Interviewer: The target is a WYL domain-containing protein from Dorea.

Target sequence: MFQKVKEAIISHKMLCIVYVNTRGEVIERVICPLKMVYKAKSWYIKAFCMNKSDFRIFKLTRIIQVRIMEKFFNPMEFPQEEKKEIKANCENIILRFPQEMAYRIYDEFEVDEINQDDNGDFIISATMPIDEWLIGYLLSFGSKVCIIEPKYLKKIVYNEAKKICEQNKP

Starting minibinder: GEEFRFRSPREFERYLEELVERMNRGGPEARRYARRFLRAVKAYLAEPPNLQVELFARDGKLAVRLLPYDPRYREYEE

The two are predicted to dock like this:
């Protein structure tokens, strides 16, 4: 199934699918597959549904049958997802690292994000989502990272480190 | 498993890009790389962070990107 959907996306071919909806009904749809997305432990197809004349998302595990059609569709964009989400959750962060962290800094940040101060310390300016992943990522540096901005992120990381200490008290 | 340890999401994204490039080359190895891709995505996104992987067409080939989790798909879900 994954291979057929992938092929249809690349070739801009329509798919005929037999699908079980959230009400348990078996339905047949003709779709224009635009993207595949993995999130929340599942694969999804973002598509234009010809039957509904609207954009729909189909869960891959609910597709009983899939057939690649010989009908083509013109490229189109699934509505309103990437720009809005990035702006809503992303913030510029400023980090300081000692010079000894060079081996990770040059692997993990882009050249235009990397600066050095007069002491040779790295000053990183990056736009990133502020989420649980970022907290875990920052903690992965141990005591080598200093969060300069935003100050609320510094507080969040401080509180998590404090919880780690309490959880692992000898 | 240890086979999917990465130090950052950028390192993971670069790994996924390499697998997709190998899938685009075709031939008998393409299915092996697709299987490895599916396993890597499932393993890396089994726990935090809240991320999603997108596969799409670019210049007649498969492309991949790693993005923040987008909960809005519910209004479009069948």
């Amino acid at each position: 199934m994954f291979q057929k959907v992938k092929e249809a996306i690349i070739s801009h071919k329509m798919l005929c699918i037999v699908y079980v909806n959230t009400r348990g009904e078996v339905i047949e749809r003709v779709i224009c597959p635009l993207k595949m997305v993995y999130k929340a432990k599942s694969w999804y197809i973002k598509a234009f549904c010809m039957n509904k004349s609207d954009f729909r998302i189909f869960k891959l595990t609910r597709i009983i049958q899939v057939r690649i059609m010989e009908k083509f569709f013109n490229p189109m964009e699934f509505p309103q997802e990437e720009k809005k989400e990035i702006k809503a959750n992303c913030e510029n962060i400023i980090l300081r690292f000692p010079q000894e962290m060079a081996y990770r800094i040059y692997d993990e940040f882009e050249v235009d994000e990397i600066n050095q101060d007069d002491n040779g310390d790295f000053i990183i300016s990056a736009t990133m989502p502020i989420d649980e992943w970022l907290i875990g990522y920052l903690l992965s540096f141990g005591s080598k990272v200093c969060i300069i901005e935003p100050k609320y992120l510094k507080k969040i990381v401080y509180n998590e480190a404090k919880k780690i200490c309490e959880q692992n008290k000898p | 498993g240890e086979e999917f340890r990465f130090r950052s999401p950028r390192e993971f994204e670069r790994y996924l890009e390499e697998l997709v490039e190998r899938m685009n080359r075709g031939g008998p190895e393409a299915r092996r790389y697709a299987r490895r891709f599916l396993r890597a995505v499932k393993a890396y996104l089994a726990e935090p962070p809240n991320l999603q992987v997108e596969l799409f067409a670019r210049d007649g080939k498969l492309a991949v990107r790693l993005l923040p989790y987008d909960p809005r798909y519910r209004e479009y879900e069948e």

Designer: All structures and outcomes here are computed predictions, and none has been checked by experiment.

Interviewer: What does E75T do in the binder?

Designer: Predicted binding is improved, and this mutant becomes the template. Neither glutamate nor threonine makes a steady target contact from this loop position. The pose shifts, and binder D70 loses its backbone hydrogen bond to target K39. The contacts don't explain the gain.

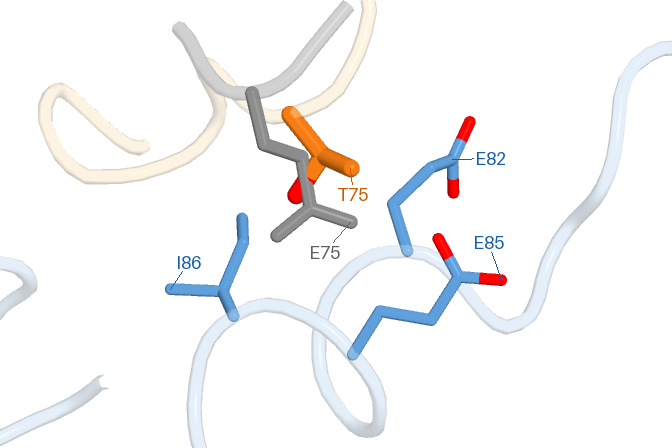
E75T near target E82, E85 and I86, with the old side chain gray, the new one orange and target residues blue. In every panel, a dashed line is a polar contact in that particular model; the text goes by what most predictions agree on, which may be fewer bonds.

Interviewer: What about N50H with E54K?

Designer: The pair ranks far lower, with no reliable pose. Loop residue N50 has no steady contact, but E54, in the binder's first strand, lies against target K35 and V37 and forms salt bridges with K35 and K46. Placing a lysine among lysines is the likely problem, though N50H may contribute.

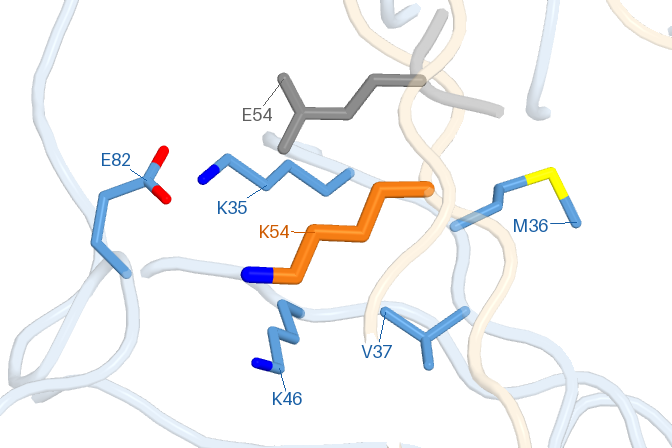
E54K with target K35, M36, V37, K46 and E82.

Interviewer: And A30E with E77P?

Designer: Predicted binding is essentially unchanged, so the template stays. E30, in the second helix, gains a salt bridge with target K6, while the loop proline gives up E77's light touch on target Y44 and I57. As the pose shifts, binder Y76 picks up target K39 and Y44 but loses its backbone bond to I57, and binder E78 loses target Y19 and R29. Gains and losses may cancel.

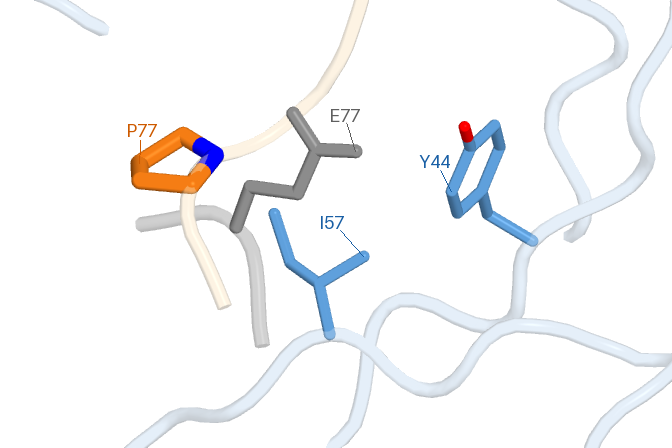
E77P with target Y44 and I57.

Interviewer: How does A34T fare?

Designer: It ranks about level and isn't kept. In the second helix, alanine only grazes target Q3, whereas the larger threonine rests against F2. Meanwhile, binder V41 loses contact with target W43.

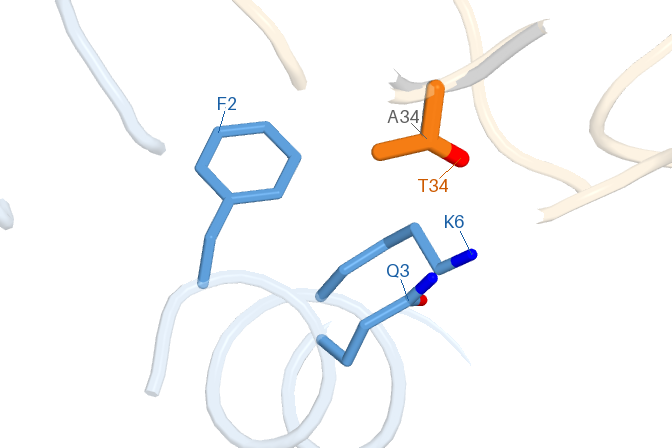
A34T with target F2, Q3 and K6.

Interviewer: What happens with V41F?

Designer: It is computed to be strongly unfavorable. Like valine, phenylalanine sits against target Y38 and W43 from the second helix, and binder E77 even gains a salt bridge with target R62. The contacts alone don't explain the drop, but the ring may be too bulky for this space.

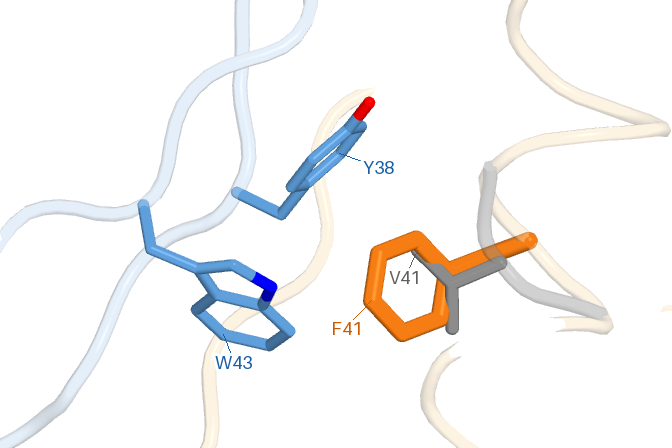
V41F with target Y38 and W43.

Interviewer: And L55Q together with F56Y?

Designer: Predicted binding is sharply reduced, and no dependable pose emerges. In the first strand, L55 nestles against target F2 and W43 and shares a backbone hydrogen bond with M36. F56 only brushes target I9, L34 and K35. A polar amide facing aromatic rings is a plausible cause, but the two changes can't be separated.

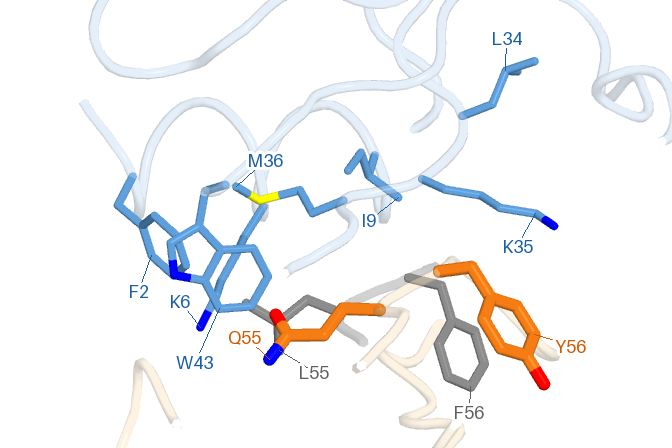
L55Q and F56Y with target F2, K6, I9, L34, K35, M36 and W43.

Interviewer: What does Y69Q do?

Designer: It is expected to reduce affinity. The loop tyrosine lies against target K39 and A40, while glutamine merely skims K39 and W133. The pose moves, and binder Y76 loses its backbone bond to target I57. The broad ring probably helps seat this loop.

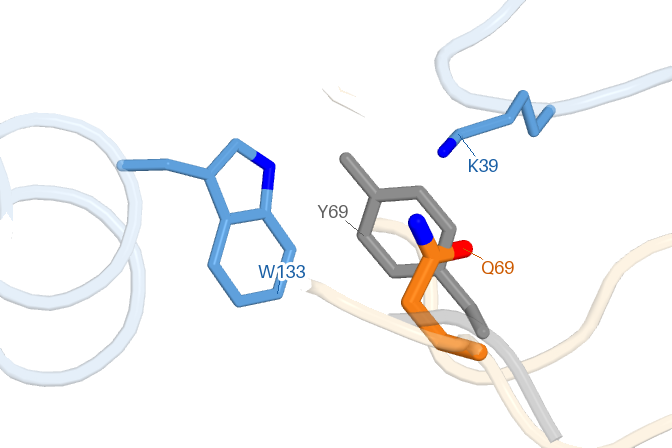
Y69Q with target K39 and W133.

Interviewer: Suppose A30E and A34T are combined?

Designer: The computed effect is roughly neutral, and neither is carried forward. E30 again pairs with target K6, and T34 trades a slight touch on Q3 for contact with F2. Added contacts need not bring a net gain, perhaps because an exposed salt bridge competes with water.

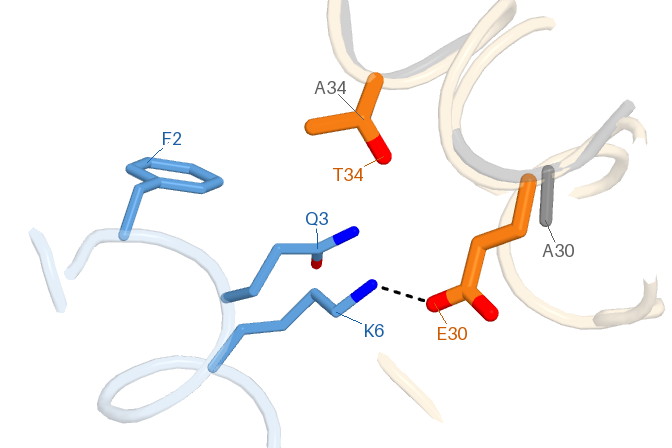
A34T and A30E with target F2, Q3 and K6.

Interviewer: How about V41L with D70T?

Designer: This mutant ranks much lower and has no trustworthy pose. Loop residue D70 has no steady contact in the template, while V41 fits against target Y38 and W43. As with phenylalanine, a larger side chain at 41 may crowd those rings, although D70T could share the blame.

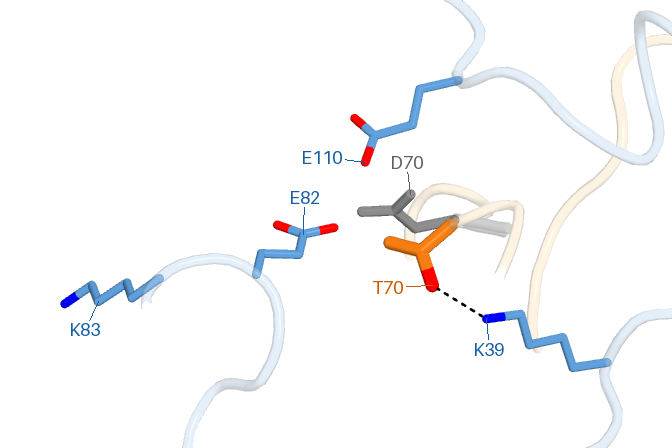
D70T with target K39, E82, K83 and E110.

Interviewer: And V53A with R65D?

Designer: Together they are computed to be highly unfavorable. A53 keeps the first strand's backbone bond to target Y38, and D65, in the second strand, removes a positive charge near target K35. But the pose shifts: binder F37 and V41 lose target W43, and binder Q52 loses target V37. Binder F12, M23 and E77 newly reach target Y38, K6 and K59, respectively, apparently without compensating. Either change could be responsible.

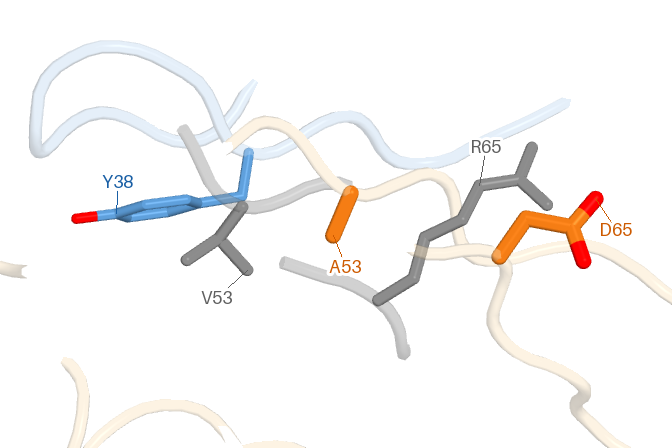
V53A and R65D with target Y38.

Interviewer: What comes of L55F with P71I?

Designer: Predicted binding is reduced. F55 keeps target F2 and the backbone bond to M36, but in a shifted pose it lies against K6 and M36 and no longer W43. Loop residue I71 grazes target K39, where proline has no steady contact. Losing W43 may matter, though neither change is isolated.

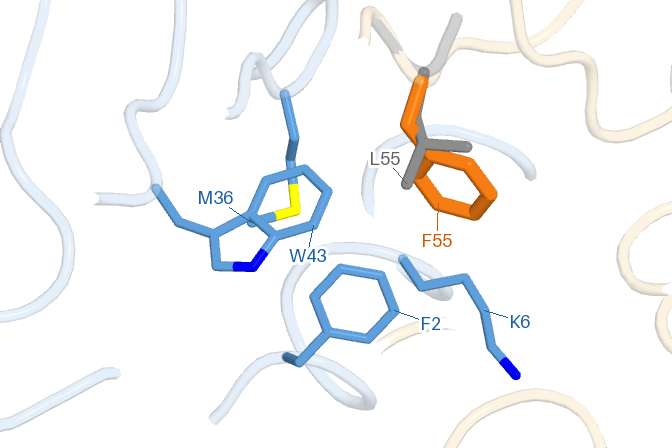
L55F with target F2, K6, M36 and W43.

Interviewer: And E54F with G60I?

Designer: They are expected to reduce affinity greatly, and the pose becomes uncertain. Phenylalanine cannot replace E54's salt bridges with target K35 and K46. G60 only just reaches target I10, but glycine allows loop shapes that isoleucine resists, so both changes could hurt.

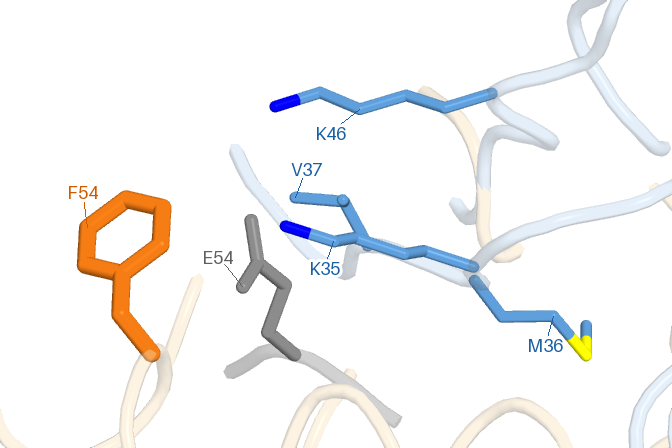
E54F with target K35, M36, V37 and K46.

Interviewer: What about L55M with R72L?

Designer: That mutant ranks lower. Methionine preserves leucine's contacts with target F2, W43 and M36. In the loop, R72 forms a salt bridge with target E113 and lies against M128, whereas L72 only brushes I57 in a shifted pose. The contacts point toward R72L, though methionine may also fit less well.

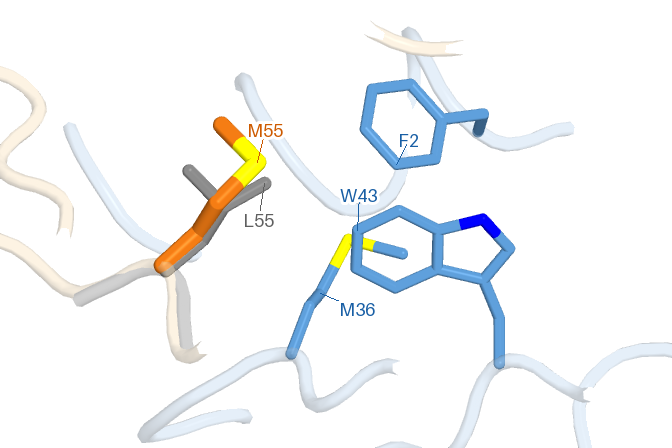
L55M with target F2, M36 and W43.

Interviewer: How does L38F with E54K fare?

Designer: Predicted binding is greatly reduced. F38, in the second helix, retains target F2 and W43. K54 still lies against target K35 and V37, but the salt bridges are gone and its charge now faces K35's. The pose shifts: binder A34 gains target F2 and V53 gains W43, while binder L62 loses target I10 and R65 moves away from K35. Charge reversal is the likelier cause, though L38F isn't cleared.

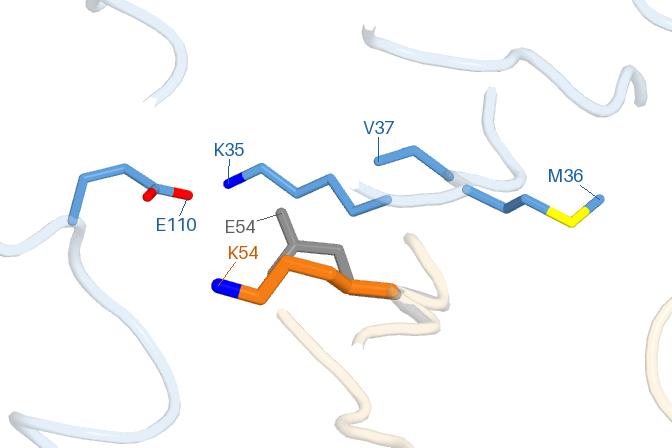
E54K with target K35, M36, V37 and E110.

Interviewer: And A34T with P48N?

Designer: The pair is expected to enhance affinity and becomes the template. T34 again moves from grazing target Q3 to resting on F2, and binder V41 loses target W43. Loop position 48 has no steady contact before or after. Since A34T alone is neutral, P48N or the combination seems responsible, perhaps through a more flexible loop. The contacts don't settle it.

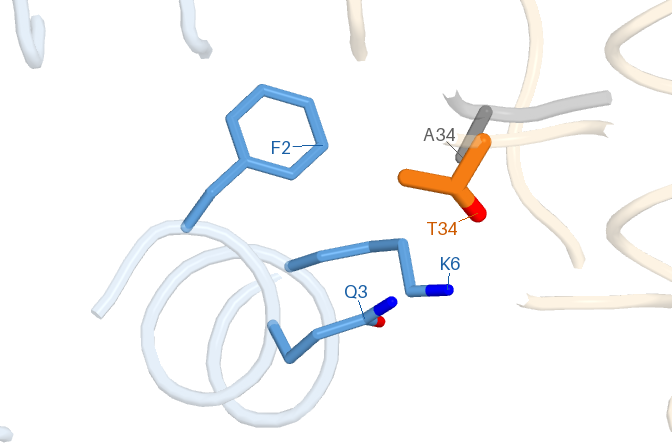
A34T with target F2, Q3 and K6.

Interviewer: Which design is best overall?

Designer: The one carrying E75T, A34T and P48N. It ranks far higher than the start, with a confidently predicted interface in which T75 now hydrogen-bonds to target E81.

Final sequence: GEEFRFRSPREFERYLEELVERMNRGGPEARRYTRRFLRAVKAYLAENPNLQVELFARDGKLAVRLLPYDPRYRTYEE

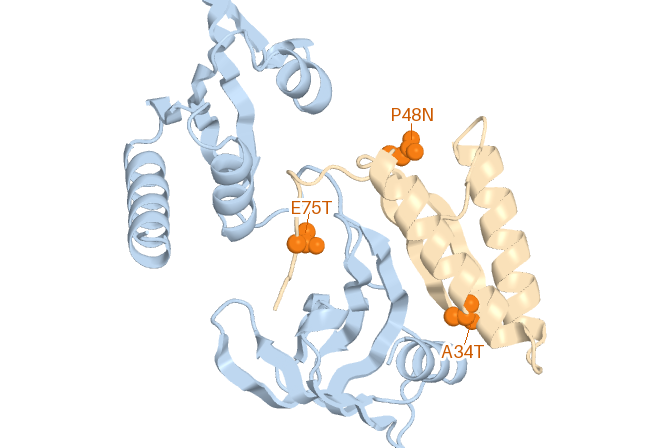
The final complex, with the target pale blue, the binder pale orange and side chains that differ from the start as orange spheres.

Interviewer: What does this target want from a binder?

Designer: The predictions favor a strand whose backbone pairs with target Y38 and M36 through binder V53 and L55. Around it, hydrophobic side chains cover target F2, Y38 and W43: binder F37, L38, V41, L45 and L55. Size seems to matter, with compact valine preferred at 41 and leucine retained at 55.

They also favor glutamate at binder position 54, facing target K35 and K46. In the binder's tail, they support tyrosine at 69 against target K39 and A40, threonine at 75, and probably arginine at 72 beside target E113. Binder Y76 and E78 add backbone bonds to target I57.

Avoid extra bulk at 41 and glutamine at 69. Removing the acid at 54 or making 55 polar also looks risky, although that evidence comes only from paired changes.